# Editing a nanobody against a MerR family regulator

The target is a MerR family DNA-binding transcriptional regulator from Niallia taxi, possibly a single domain of it.

Target sequence: MGLTISEVAEKTGISPHTLRSYEKEGLVPTVNRDHNGIRIYEDYYLEWLSFRVCLRSRNMPLSEMKKYVELTQ

Starting nanobody (both chains are numbered sequentially): QVQLVESGGGLVQAGGTLKLSCAASGSTFGIVSMAWYRQAPGKQRELVASIINIGIIKYADSVKGRFTISKDNAENTLYLRMNSLKPEDTAVYYCKARQIRGPRAYDYWGQGTQVTVSS

All structures and outcomes here are computed predictions, and none has been tested experimentally.

## Round 1: S33I/I52G/G55L/I56V

In the starting binder, our template, S33 hydrogen-bonds to target E47, and I52 rests against target D43, L46 and E47. Binder G55 grazes target K11, while I56 contacts target L3, K11 and T12.

Modeling suggests that, with these edits, the binder loses much of its affinity. No reliable pose emerges. Removing a hydroxyl and a branched side chain beside target E47 may be responsible, but the four edits cannot be separated.

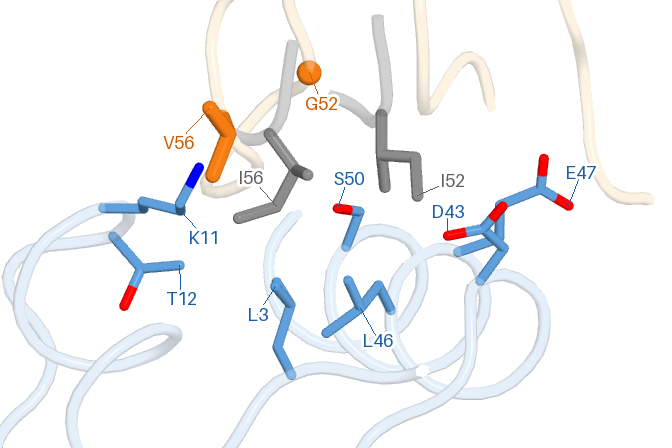
I56V and I52G near target K11, T12, D43 and E47, with old side chains gray, new ones orange and target residues blue. Each close-up shows one of several predicted models, with close polar atoms joined by dashes; the text follows the consensus of the predictions, so the two can differ.

## Round 2: R101A/G102K/P103Y/A105W

In the binder's CDR3 loop, R101 and A105 have no stable partner. G102 skims target W48, F51 and T72, and P103 leans on target T72.

Here the predicted call is that binding is up, and the variant becomes the template. Binder Y103 hydrogen-bonds to target E64 and lies against K67, Y68 and L71, while W105 meets target Y44, E47 and W48. The K102 backbone hydrogen-bonds to target Y68, which binder I100 now contacts and A101 grazes. The two new aromatic side chains probably help by covering surface the smaller residues left open.

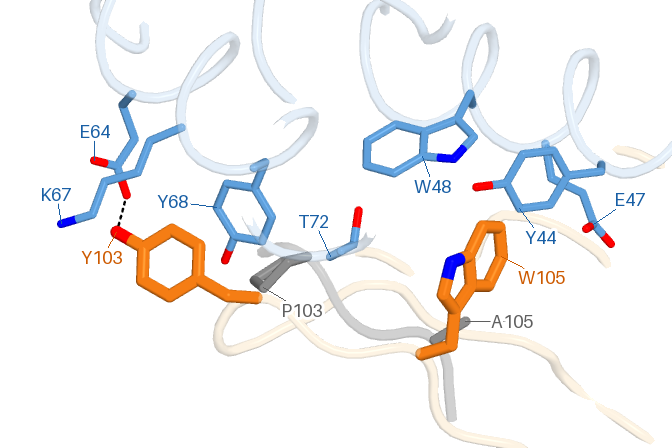
P103Y and A105W near target Y44, W48, E64 and Y68, with the old binder laid onto the new pose.

## Round 3: F29E/V32S/N53S/I54S

Binder F29 covers target C54, L55 and R58, and V32 touches target E47, S50 and F51. Binder N53 brushes target S50, while I54 sits among target T12, L46, L49 and S50.

This variant is predicted to be strongly affinity-lowering, and it cannot be placed on the target with confidence. Three hydrophobic side chains become polar together, which likely leaves the nonpolar face of the target helix without a partner.

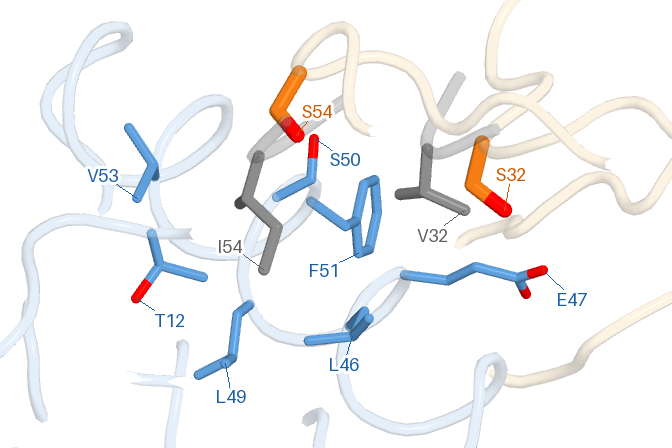
I54S and V32S near target T12, L49, S50 and F51.

## Round 4: F29Y/I54V

Binder F29 lies on target C54, L55 and R58. Besides its side-chain packing, binder I54 makes a backbone hydrogen bond to target S50.

Modeling suggests that the binder gains affinity, so this is the new template. Y29 keeps target L55 and R58 but leaves C54. V54 retains the hydrogen bond and trades target L46 for V53, and the binder Y103 backbone now bonds to target T72. The smaller valine may let the binder settle better, although neither edit is tried alone.

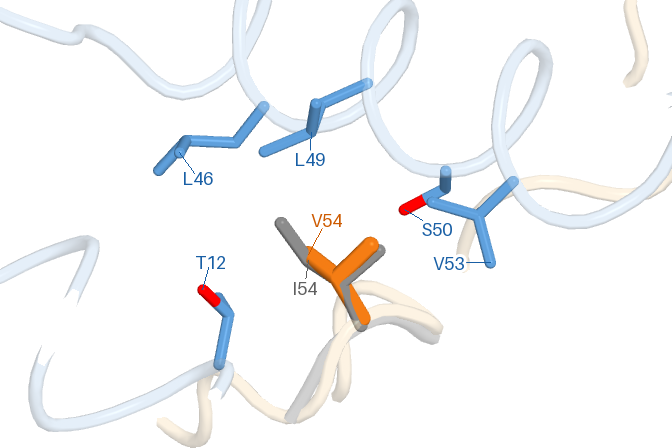
I54V near target T12, L46, L49, S50 and V53.

## Round 5: Y29N/S33K/Y103N/W105F

Binder Y29 contacts target L55 and R58, and S33 bonds to target E47. Y103 spans target E64, K67, Y68 and L71, while W105 covers target Y44, E47 and W48.

The predicted call is that binding is sharply down. Binder K33 forms salt bridges with target D43 and E47, and F105 keeps the tryptophan's partners. However, N29 only grazes target R58, and N103 holds just target T72. The new charge pairs apparently cannot make up for the lost aromatic packing.

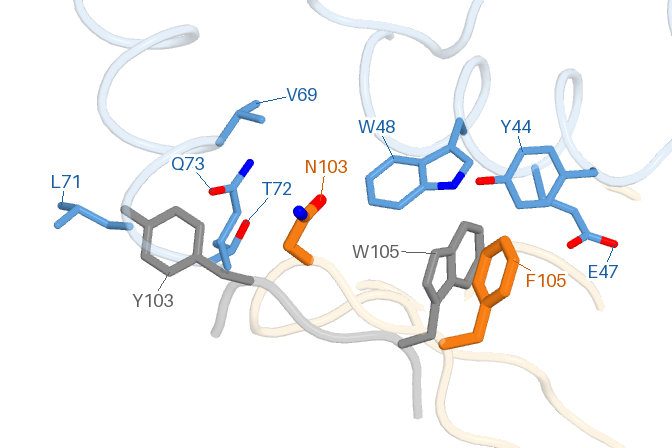
Y103N and W105F near target Y44, W48, L71 and T72.

## Round 6: V54I/K58L

Binder V54 nestles against target T12, L49, S50 and V53, and K58 forms a salt bridge with target D43.

In the model, V54I/K58L is strongly affinity-lowering. I54 lacks the contact with target V53 and the backbone bond to S50, while L58 touches only target M1. Since isoleucine served at position 54 in earlier templates, the lost salt bridge is the likelier cause.

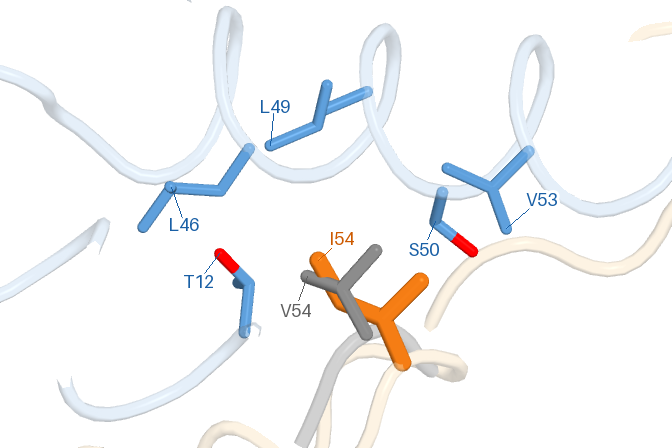
V54I near target T12, L49, S50 and V53.

## Round 7: Y29F/V32A/Y103G/W105R

Binder Y29 rests on target L55 and R58, and V32 on target E47, S50 and F51. Y103 and W105 cover the patches around target Y68 and W48, respectively.

Modeling suggests a large loss of affinity. F29 regains target C54, but A32 keeps only target E47, and G103 only its backbone bond to target T72. R105 touches target Y44 and pairs with E47 but abandons W48. Again, a salt bridge seems a poor exchange for extensive packing.

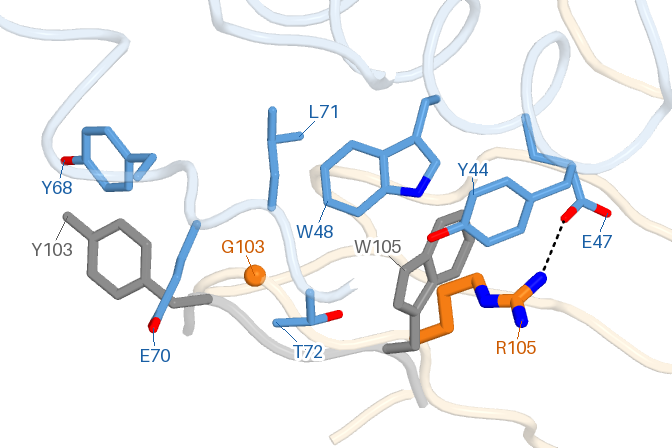
Y103G and W105R near target Y44, E47, W48 and Y68.

## Round 8: G55P/W105F

Binder G55 lies at the fringe of target K11, and W105 contacts target Y44, E47 and W48.

The predicted call is that binding is down. P55 still grazes target K11, while F105 no longer reaches target E47. Binder N53 and V54 lose their backbone bonds to target S50. Proline's rigid ring may distort CDR2, and the smaller aromatic may add to the cost.

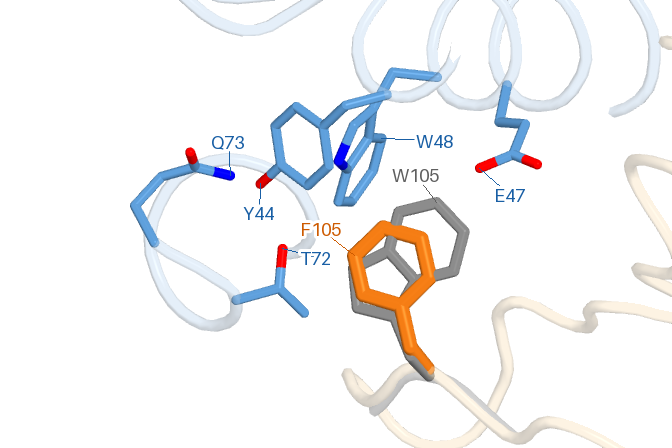
W105F near target Y44, E47 and W48.

## Round 9: Y29F/I100V

Binder Y29 touches target L55 and R58, while I100 sits against target W48, F51 and Y68.

This variant is annotated as affinity-lowering in the prediction. F29 picks up target C54, but V100 loses target W48. Phenylalanine already served at position 29 in earlier templates, so the shorter valine is the main suspect: it seems too small to span all three rings.

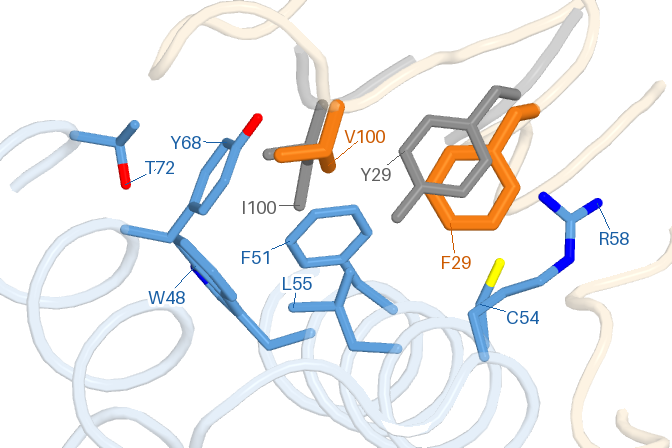
Y29F and I100V near target W48, F51, C54 and L55.

## Round 10: Y29F/D107S

Binder Y29 again starts on target L55 and R58, and D107 has no lasting contact with the target.

Modeling suggests that the binder gains affinity, and the variant becomes the template. F29 recovers target C54, binder V54 slips off target V53, and S107 stays clear of the interface. The contacts do not fully explain the gain. Removing a negative charge could suit a site containing target D43 and E47, but neither edit is isolated.

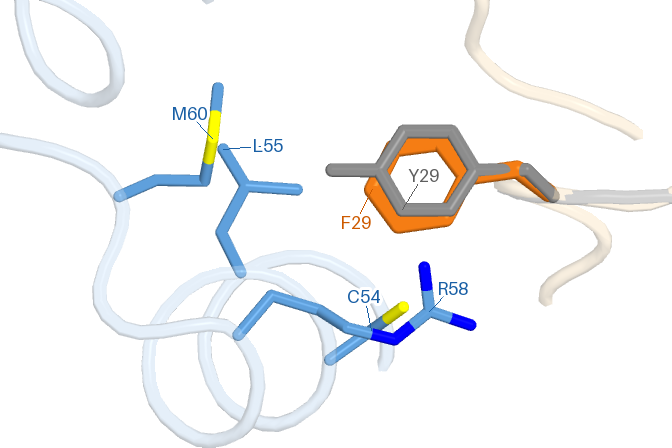
Y29F near target C54, L55, R58 and M60.

## Round 11: I52K/R104N

Binder I52 contacts target D43, L46 and E47, whereas R104 only skims target T72.

The predicted call is that binding is far down. K52 forms a salt bridge with target D43 and keeps L46, but leaves E47. N104 remains peripheral, yet binder Y103 loses its packing on target E64 and its backbone bond to T72. Poorer nonpolar fit at 52 or a shift in CDR3 could be responsible.

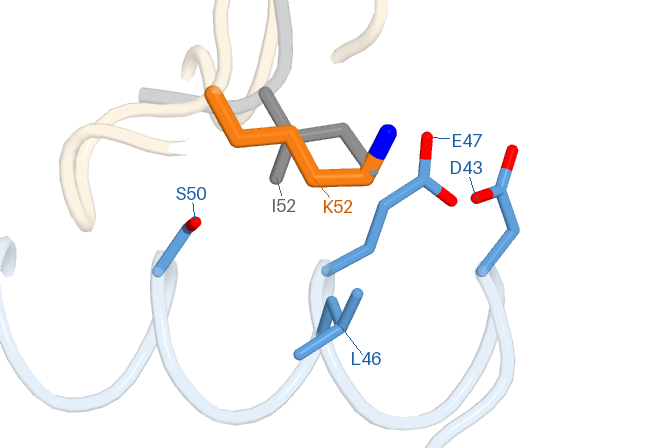
I52K near target D43, L46, E47 and S50.

## Round 12: N53L/Y103G

Binder N53 lightly touches target S50. Y103 lies along target E64, K67, Y68 and L71 and hydrogen-bonds to E64 and T72.

N53L/Y103G is predicted to be strongly affinity-lowering. L53 adds no real contact, G103 merely brushes target L71 and T72, and binder I100 moves from target Y68 to T72. With little changed at 53, the missing tyrosine is the probable cause.

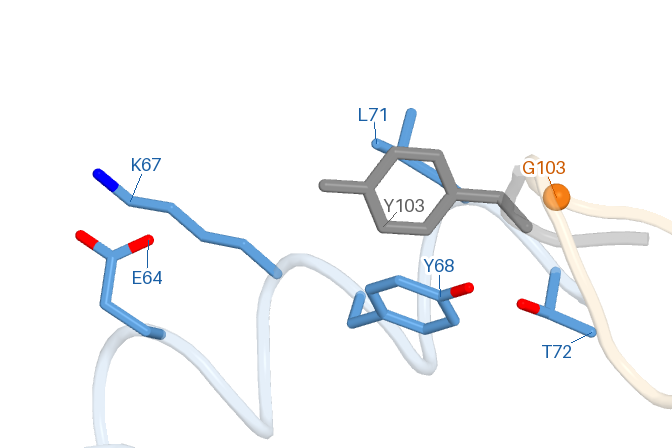
Y103G near target E64, K67, Y68 and L71.

## Round 13: R98H/R104N

Binder R98 lies against target E47 and forms a salt bridge with it, while R104 grazes target T72.

Modeling suggests that affinity falls steeply. H98, shorter and usually neutral, offers target E47 a hydrogen bond in place of the charge pair, and N104 has no steady partner. Binder Y103 loosens as in round 11, which shares R104N, so R104 may help position the loop.

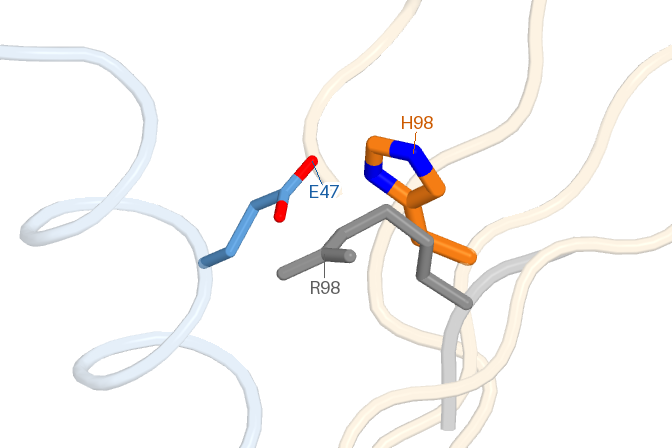
R98H beside target E47.

## Round 14: K102G/Y103G

The binder K102 backbone hydrogen-bonds to target Y68, and Y103 covers the surface from target E64 to T72.

The predicted call is that binding is sharply down. Both glycines make only glancing contact, and binder I100 loses target Y68. Beyond removing the ring, consecutive glycines probably make the loop more flexible and costlier to fix in place.

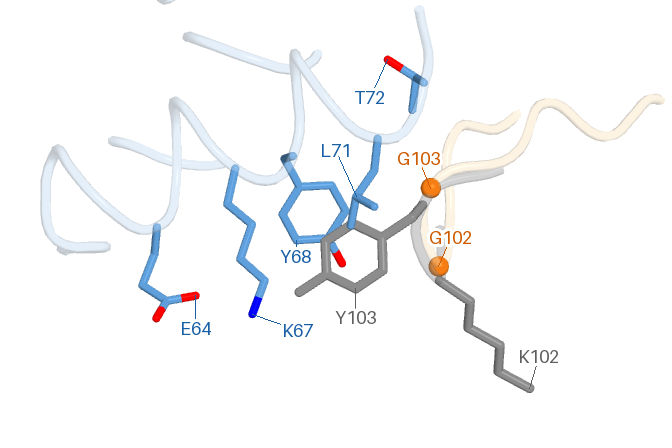
K102G and Y103G near target E64, K67, Y68 and L71.

## Round 15: G55E/Y103M

Binder G55 brushes target K11, while Y103 combines ring packing with a hydrogen bond to target E64.

The model marks this variant as strongly affinity-lowering. E55 forms no salt bridge with target K11. M103 contacts target Y68 and L71 and bonds to Y68 through its backbone, but gives up E64, K67 and T72. Hydrophobic bulk alone seems insufficient, though losing the glycine may also matter.

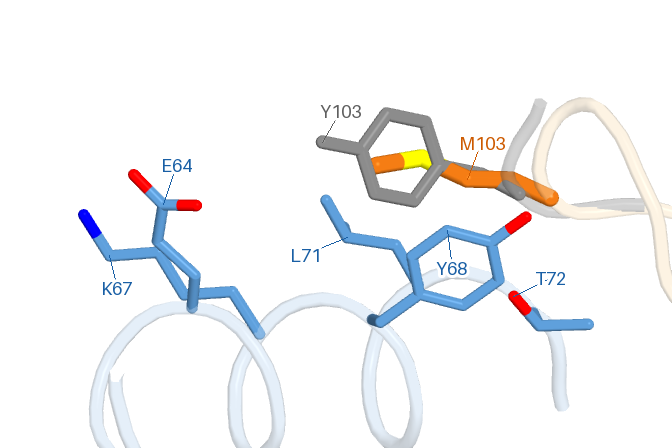
Y103M near target E64, K67, Y68 and L71.

## Round 16: I52V/A101W/Y103F/R104I

Binder I52 touches target D43, L46 and E47, and Y103 runs from target E64 to T72. A101 and R104 graze target Y68 and T72, respectively.

Modeling suggests a large drop in affinity. V52 loses target D43, while W101 and I104 stay peripheral. F103 keeps target K67, Y68 and L71 but neither hydrogen bond. This hints that the tyrosine hydroxyl matters, although three other edits share the result.

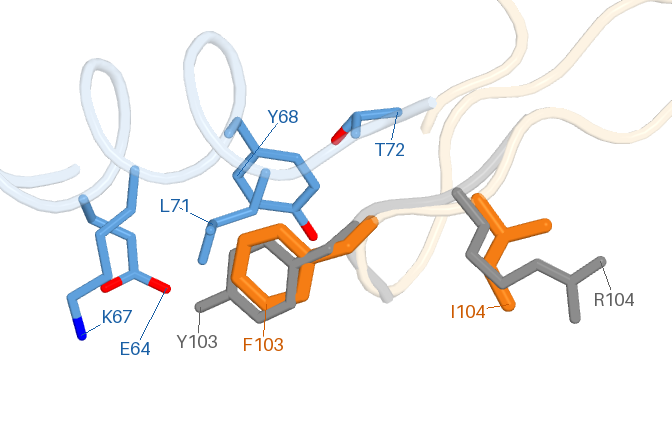
Y103F and R104I near target E64, K67, Y68 and T72.

## What the target wants

The best design is the round 10 template, carrying I54V/R101A/G102K/P103Y/A105W/D107S. It is predicted to bind far better than the starting nanobody, with a confidently modeled interface.

Final sequence: QVQLVESGGGLVQAGGTLKLSCAASGSTFGIVSMAWYRQAPGKQRELVASIINVGIIKYADSVKGRFTISKDNAENTLYLRMNSLKPEDTAVYYCKARQIAKYRWYSYWGQGTQVTVSS

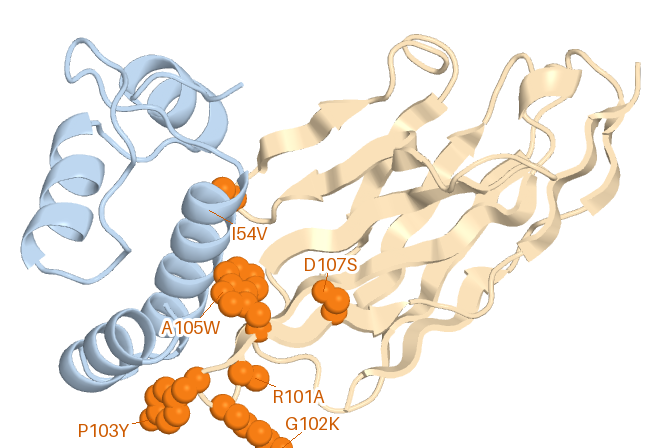
The final complex, with the target pale blue, the binder pale orange and side chains that differ from the start as orange spheres.

The predictions favor large aromatics in the binder's CDR3: tyrosine at 103, covering target Y68 and bonding to E64, and tryptophan at 105, against target Y44 and W48. They also favor hydrophobic packing along the target helix from L46 to L55, supplied by an aromatic at binder position 29, valines at 32 and 54, and isoleucines at 52 and 100. Target D43 and E47 suit the positive charges of binder K58 and R98, with S33 adding a hydrogen bond.

The predictions disfavor replacing Y103, shrinking the other packing residues, or trading them for new salt bridges. Binder G55 and R104 also appear best left alone despite their slight contact. Because every round combines edits, these preferences for single positions remain inferences.